# Editing a minibinder against a hydrogenase maturation protease

The target was a bacterial hydrogenase maturation protease of family A31.

Target sequence: MKTAIMGFGNPVRSDDAVGIYVIEELRKKLPETEDISIFDMGTAAFEVLFGLKGHDRIILVDAVLNSNEPVGTLFKVPAEEVMKAPQDDPMVFLHGMKWDQALSYTKKIMQDEYPEDIQVYLVAIENTKLEVDLSDEVKDAGDKIVQHILEDLKLPIPS

Starting minibinder: HYFDLLEKLVSKAKTSEDFMFALLRFAVDLLDQVRENGERLDDEDLDEIEDILIDYVEDFAKENGIPKKEVRRQKRFVRRLIDFLKDR

Predicted starting complex, target first:
Amino acid sequence: MKTAIMGFGNPVRSDDAVGIYVIEELRKKLPETEDISIFDMGTAAFEVLFGLKGHDRIILVDAVLNSNEPVGTLFKVPAEEVMKAPQDDPMVFLHGMKWDQALSYTKKIMQDEYPEDIQVYLVAIENTKLEVDLSDEVKDAGDKIVQHILEDLKLPIPS
Amino acid sequence: HYFDLLEKLVSKAKTSEDFMFALLRFAVDLLDQVRENGERLDDEDLDEIEDILIDYVEDFAKENGIPKKEVRRQKRFVRRLIDFLKDR
């Protein structure tokens, strides 16, 4: 099983860098294998289709603004739930994510080759000032995401 | 015309990112129209489309002052997108 892990964010915009933090921590802790690919997507959500190709399981990590939840709140949702949410759903704030639109286009382009197993981790943020450090709450959430992913990937892989 | 939507989206694009999303939408629309017409695009068709998209990159760069480094990134994206469509 081939897994792609994609981190999104801006490393010089404070808490908007949490996705980048997570993939950098994962690169330190995961072995180099052909079964795990780690992508620093930065702000290039339109390139998501290139990372999906050839992988069976996709993990996306990003920050989310305007969730109405405390800073550092962790969301774990399947991507299709983000893409299907009605406009009057309490989760409507997830529709503003750029990779959401890119995934929608990618699904139409890839059709049967589109991987159905796409899991999204989001961290609620407020601070996007031009700074390089994460707030304590957001860094803690990022560390939890790292642990969740490491635990999931250490499970036996079916043959 | 397959390029009508692309022309419209590019005319409204302000940033390189807007332009790149316009290219993705173009790919969706292209594939939808080809399928609706019962057609297929061969590699030579896609090479011609690539050349046209490169012209769009260059025109967009002139109109919006896109730095040369970013123009190279846009052209690389076009080539990767066409290669992706060839491998379908």
């Amino acid at each position: 099983m081939k897994t792609a892990i994609m981190g999104f964010g801006n490393p010089v915009r404070s808490d908007d860098a949490v996705g980048i933090y997570v993939i950098e921590e994962l690169r330190k802790k995961l072995p180099e294998t052909e079964d795990i690919s780690i992508f620093d997507m930065g702000t290039a959500a339109f390139e998501v289709l290139f990372g999906l190709k050839g992988h069976d399981r996709i993990i996306l990590v990003d920050a989310v603004l305007n969730s109405n939840e405390p800073v550092g709140t962790l969301f774990k949702v399947p991507a299709e739930e983000v893409m299907k949410a009605p406009q009057d759903d309490p989760m409507v704030f997830l529709h503003g994510m750029k990779w959401d639109q890119a995934l929608s286009y990618t699904k139409k382009i890839m059709q049967d080759e589109y991987p159905e197993d796409i899991q999204v981790y989001l961290v609620a943020i407020e601070n996007t000032k031009l700074e390089v450090d994460l707030s304590d709450e957001v860094k803690d959430a990022g560390d939890k995401i790292v642990q969740h992913i490491l635990e999931d990937l250490k499970l036996p892989i079916p043959s | 015309h397959y390029f009508d939507l692309l022309e419209k989206l590019v005319s409204k694009a302000k940033t390189s990112e807007d332009f790149m999303f316009a290219l993705l939408r173009f790919a969706v629309d292209l594939l939808d129209q080809v399928r609706e017409n019962g057609e297929r695009l061969d590699d030579e068709d896609l090479d011609e489309i690539e050349d046209i998209l490169i012209d769009y990159v260059e025109d967009f760069a002139k109109e919006n002052g896109i730095p040369k480094k970013e123009v190279r990134r846009q052209k690389r994206f076009v080539r990767r997108l066409i290669d992706f469509l060839k491998d379908r």

All structures and binding changes were predicted computationally, and none was confirmed by measurement.

## 1. p.Phe84Val

Phe84, on the binder's fourth helix, rested against target Leu49, Phe50, Lys53, Ile109 and Met110. In the p.Phe84Val variant, the binder's predicted hold on the target was far weaker. Valine reached only target Leu49 and Lys53, suggesting that it was too short to span this largely hydrophobic patch. The starting design remained the parent sequence, the base for further edits.

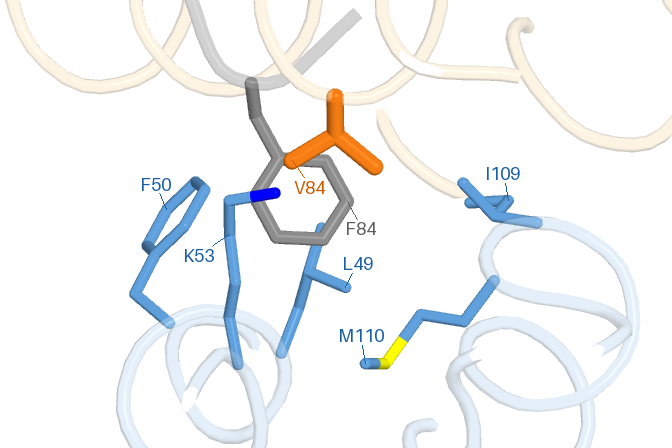
The p.Phe84Val site, with the old side chain in gray, the new one in orange, and target Leu49, Phe50, Lys53, Ile109 and Met110 in blue. These views use one predicted model apiece and draw its polar contacts as dashes; the discussion ignores those that don't recur across predictions.

## 2. p.Arg88Gln

Arg88, at the binder's tail, hydrogen-bonded to the backbone of target Ile109. Following p.Arg88Gln, predicted affinity increased relative to the parent sequence. Glutamine lay against Ile109, while binder Arg35 gained hydrogen bonds to the backbone of target Lys108 and Ile109 and packed against target Gln111. The shorter, neutral side chain may have let Arg35 settle in. The edit was carried forward.

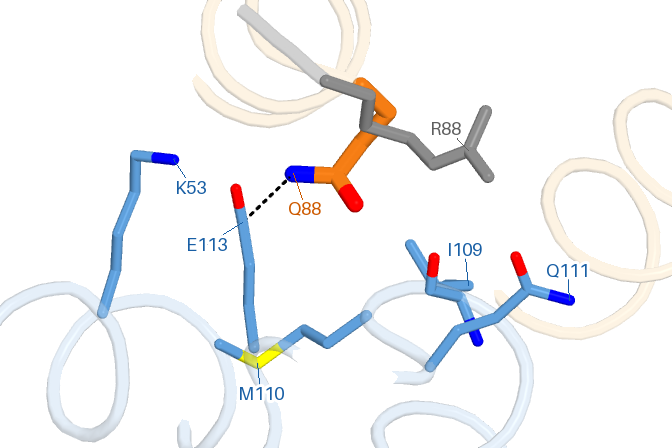
The p.Arg88Gln edit beside target Lys53, Ile109, Met110, Gln111 and Glu113.

## 3. p.Glu17Asn/p.Arg25Gln

On the binder's second helix, Glu17 only grazed target Thr43 and Lys98, and Arg25 leaned on target Tyr105. With p.Glu17Asn/p.Arg25Gln, the binder likely ranked below the parent sequence in predicted binding.

Asn17 hydrogen-bonded to the backbone of target Thr43 and touched target Phe46, and Gln25 hydrogen-bonded to Tyr105. Losses elsewhere, including binder Leu24's contact with target Leu49, may have outweighed these gains. The pair was dropped.

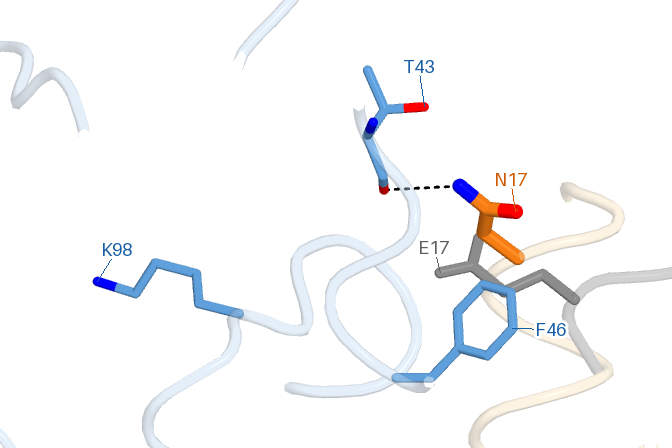
The p.Glu17Asn edit with target Thr43, Phe46 and Lys98.

## 4. p.Met20Gln

Binder Met20 sat against the ring of target Phe46. In the model, p.Met20Gln appeared to leave the binder worse at binding the target. Glutamine still met the ring, but its polar amide was probably a poorer partner than methionine's greasy side chain. Met20 stayed.

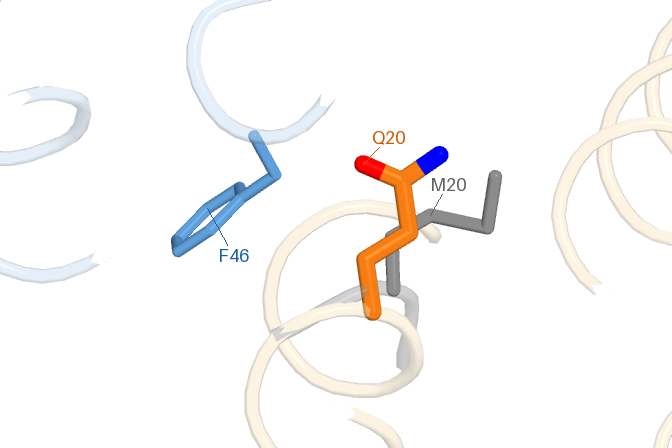
The p.Met20Gln edit next to target Phe46.

## 5. p.Leu31Ile/p.Arg35Glu

Binder Leu31 touched target Ile109, while Arg35 hydrogen-bonded to target Gln111 and the backbone of Lys108 and Ile109. Against the target, p.Leu31Ile/p.Arg35Glu made for a worse predicted binder.

Ile31 still touched Ile109, but Glu35 kept only a bond to Gln111. Unlike arginine, glutamate cannot donate hydrogen bonds to backbone carbonyls, a plausible cause, although the edits were not separated. Neither was kept.

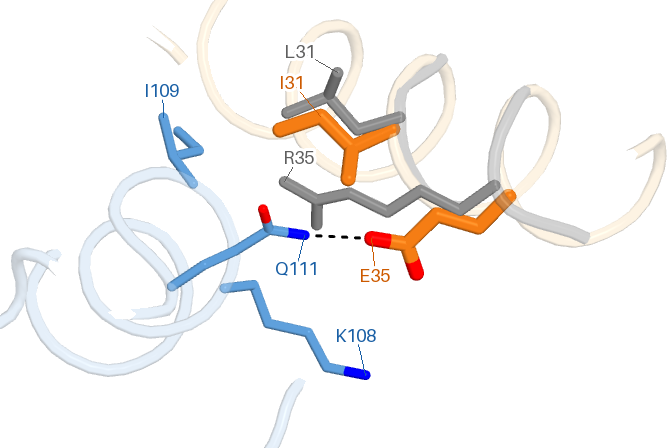
The p.Leu31Ile/p.Arg35Glu edits with target Lys108, Ile109 and Gln111, the old binder superimposed on the new pose.

## 6. p.Met20Leu/p.Phe84Tyr

Binder Met20 contacted target Phe46, and Phe84 covered the patch from target Leu49 and Phe50 across to Met110. In the p.Met20Leu/p.Phe84Tyr variant, the modelled grip on the target was much weaker.

Leu20 stayed on Phe46, whereas Tyr84 lost Phe50 and Met110. The added hydroxyl may have been hard to accommodate among hydrophobic neighbours, though the leucine could also have contributed. The parent sequence stood.

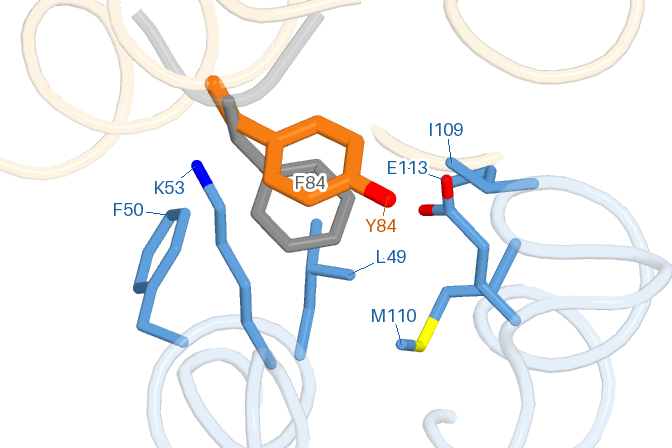
The p.Phe84Tyr edit among target Leu49, Phe50, Lys53, Ile109, Met110 and Glu113.

## 7. p.Leu31Tyr/p.Arg35Gln

Binder Leu31 and Arg35 together held the end of a target helix, around Lys108, Ile109 and Gln111. Following p.Leu31Tyr/p.Arg35Gln, computed affinity fell sharply from that of the parent sequence.

Tyr31 remained against Ile109, but Gln35 made no lasting contact, and binder Phe21 lost target Gln101 and Tyr105. Glutamine may have lacked arginine's reach, or the bulky tyrosine may have nudged the binder's helix. Both edits were discarded.

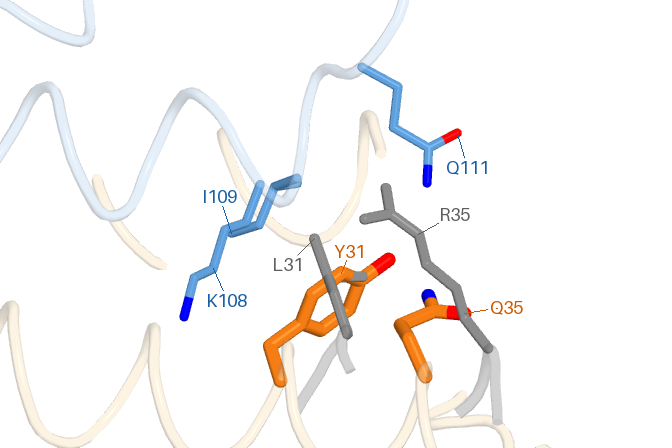
The p.Leu31Tyr/p.Arg35Gln edits near target Lys108, Ile109 and Gln111.

## 8. p.Phe84Arg/p.Gln88Phe

Binder Phe84 bridged the target helices carrying Phe50 and Ile109, and Gln88 also touched Ile109. With p.Phe84Arg/p.Gln88Phe, the binder was predicted to rank far below the parent sequence. The variant could not be placed reliably on the target, so contacts could not explain the result. Putting a charge into the hydrophobic patch was one possible cause. Neither edit was retained.

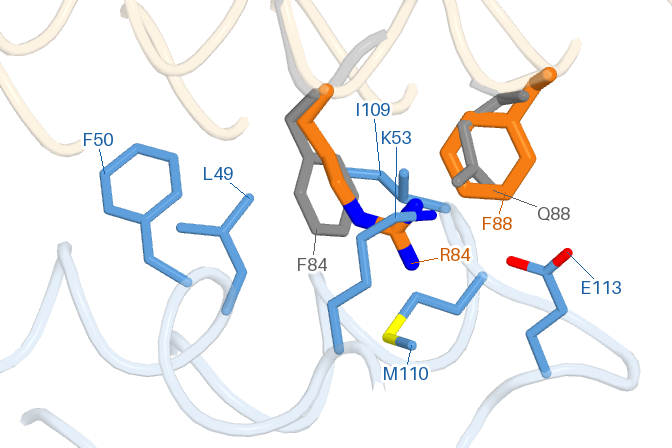
The p.Phe84Arg/p.Gln88Phe variant overlaid on the parent's pose, with target Leu49, Phe50, Lys53, Ile109, Met110 and Glu113.

## 9. p.Leu31Lys/p.Gln88Tyr

Binder Leu31 and Gln88 both lay against target Ile109. In the model, p.Leu31Lys/p.Gln88Tyr appeared to leave the binder much worse at binding. Its position was too uncertain to read contacts from. A charged lysine beside the nonpolar Ile109 might have been costly, but tyrosine's share was unknown. The parent sequence was unchanged.

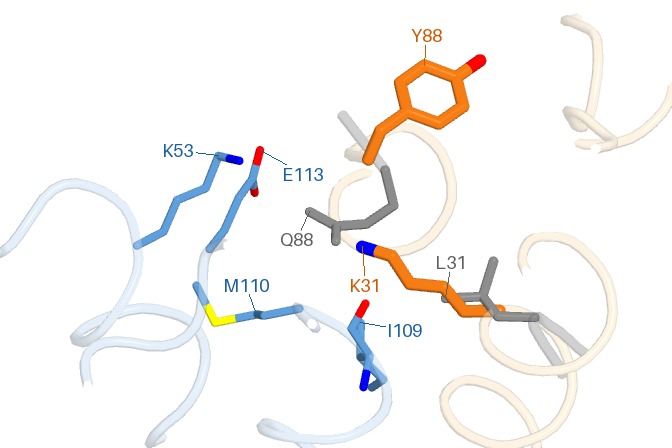
The p.Leu31Lys/p.Gln88Tyr variant overlaid on the parent's pose, with target Lys53, Ile109, Met110 and Glu113.

## 10. p.Glu17Met/p.Leu24Ile

Binder Glu17 skimmed target Thr43 and Lys98, while Leu24 nestled among target Phe46, Leu49, Ala102 and Tyr105. Against the target, p.Glu17Met/p.Leu24Ile made for a far poorer binder in the prediction.

Met17 rested on Lys98, and Ile24 kept only Tyr105. Isoleucine branches closer to the backbone than leucine and probably filled the hollow less well, although an effect of Met17 could not be excluded. The pair was set aside.

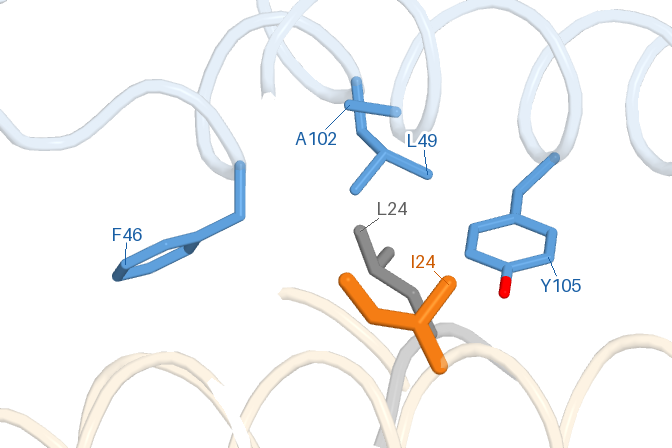
The p.Leu24Ile edit among target Phe46, Leu49, Ala102 and Tyr105.

## 11. p.Glu17Phe/p.Arg35His

Binder Glu17 made only glancing contact with target Thr43 and Lys98, whereas Arg35 hydrogen-bonded to target Lys108, Ile109 and Gln111. In the p.Glu17Phe/p.Arg35His variant, the binder's expected hold was far weaker.

Phe17 met target Phe46 and Lys98, but His35 found no stable partner. Histidine was probably too short to replace arginine, and the new aromatic contact apparently did not compensate. Neither edit went forward.

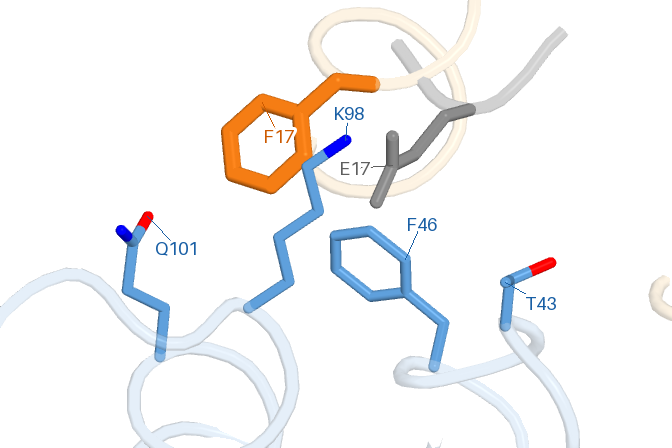
The p.Glu17Phe edit with target Thr43, Phe46, Lys98 and Gln101.

## 12. p.Phe21His/p.Val28Thr

Binder Phe21 lay across target Phe46, Lys98, Gln101, Ala102 and Tyr105, and Val28 touched target Tyr105, Lys108 and Ile109. Following p.Phe21His/p.Val28Thr, predicted affinity decreased compared with the parent sequence.

His21 held only Tyr105, now with a hydrogen bond, and Thr28 lost Ile109. Both edits made a nonpolar surface more polar, and the new bond likely did not repay the lost packing. Both were dropped.

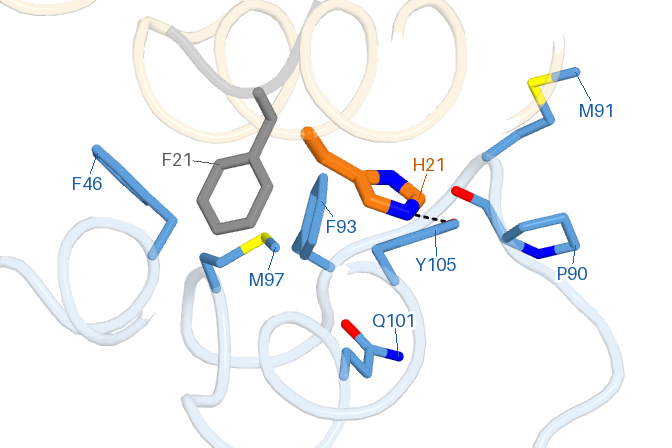
The p.Phe21His edit with target residues including Phe46, Phe93, Met97, Gln101 and Tyr105.

## 13. p.Asp87Trp

Asp87, at the end of the binder's fourth helix, formed a salt bridge with target Lys53. With p.Asp87Trp, the binder likely ranked below the parent sequence in modelled binding. Tryptophan spread over target Lys53, Met110 and Glu113, but could not form the salt bridge. Charge pairing may have been worth more here than extra surface. Asp87 stayed.

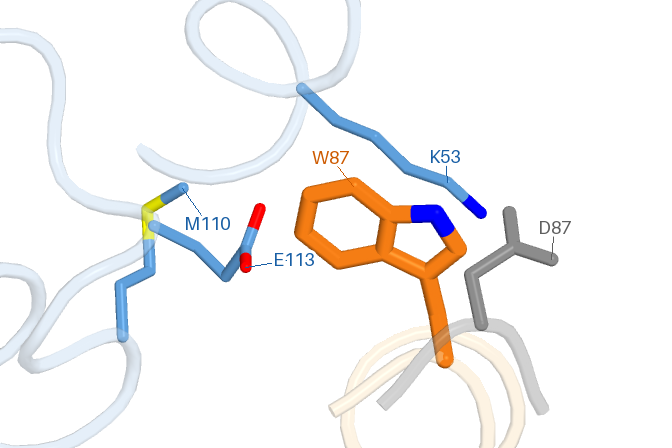
The p.Asp87Trp edit beside target Lys53, Met110 and Glu113.

## 14. p.Phe21Met

The ring of binder Phe21 sat between target Phe46 and the stretch from Lys98 to Tyr105. In the model, p.Phe21Met appeared to leave the binder less able to bind. Methionine touched the same residues, although binder Leu24 lost Phe46. The contacts explained little, but a flat, rigid ring perhaps fitted better than a flexible chain. Phe21 was retained.

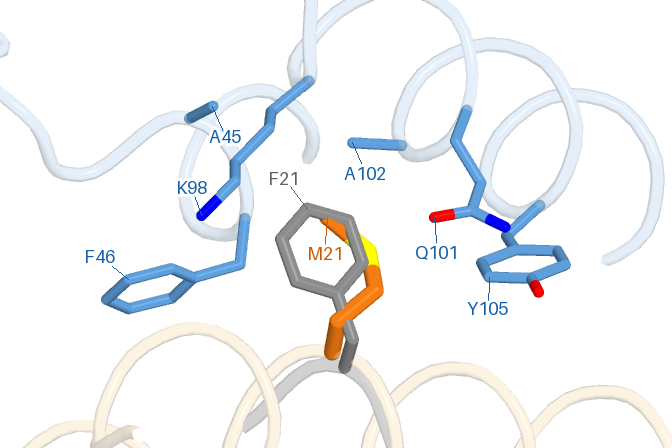
The p.Phe21Met edit among target Ala45, Phe46, Lys98, Gln101, Ala102 and Tyr105.

## 15. p.Arg25Gln/p.Val28Ala

Binder Arg25 rested on target Tyr105, and Val28, a turn along, touched target Tyr105, Lys108 and Ile109. Against the target, p.Arg25Gln/p.Val28Ala made for a better predicted binder.

Gln25 added a hydrogen bond to Tyr105, and Ala28 kept valine's partners. Binder Asp29 and Asp32 gained salt bridges with Lys108, although binder Phe21 lost Tyr105. Less bulk and less positive charge nearby may have let the target lysine approach the aspartates. Gln25 had made the same hydrogen bond in variant 3, so that bond did not guarantee a gain, and neither edit was tried alone. Both were carried forward.

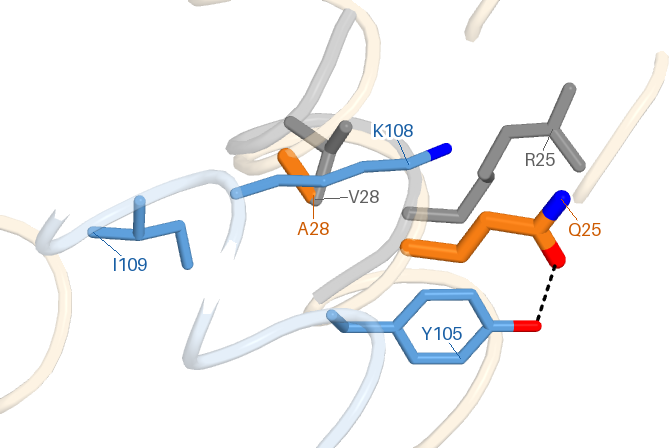
The p.Arg25Gln/p.Val28Ala edits with target Tyr105, Lys108 and Ile109.

## The resulting design

The best design combined p.Arg25Gln/p.Val28Ala/p.Arg88Gln. It was predicted to bind better than the starting minibinder, and its interface was modelled with confidence.

Final sequence: HYFDLLEKLVSKAKTSEDFMFALLQFAADLLDQVRENGERLDDEDLDEIEDILIDYVEDFAKENGIPKKEVRRQKRFVRRLIDFLKDQ

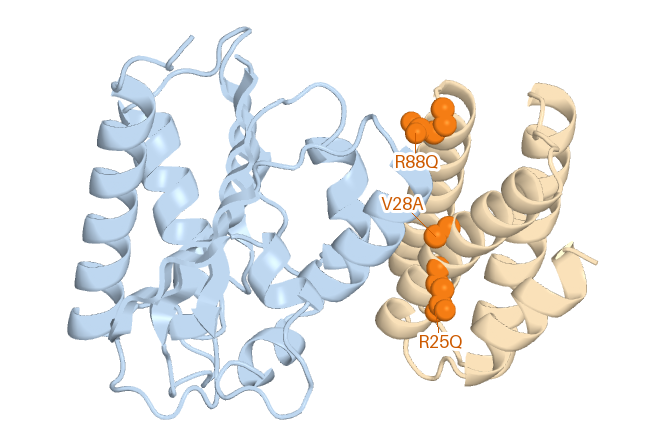
The whole final complex, with the target in pale blue, the binder in pale orange and the side chains that differ from the start as orange spheres.

## What this target wanted

The predictions favored a hydrophobic core on the binder's second and fourth helices, facing target Phe46, Leu49, Phe50, Tyr105 and Ile109. Single edits supported phenylalanine at binder positions 21 and 84, and methionine over glutamine at 20. Paired edits pointed, less firmly, to leucine at 24 and 31. Binder Phe77 and Arg80 also covered target Phe50, but were never varied.

Around that core, the predictions favored polar groups with the right reach and charge: binder Arg35 for the backbone of target Lys108 and Ile109, aspartates at binder positions 29 and 32 for Lys108, and binder Asp87 near target Lys53. They also preferred a neutral glutamine at binder position 88, and glutamine at 25 together with a small alanine at 28.

They argued against shrinking the binder's Phe84, making its core more polar or charged, and replacing Arg35, though that was only tried alongside other edits. An added hydrogen bond or a larger side chain was no assurance of better predicted binding when existing contacts were lost along the way.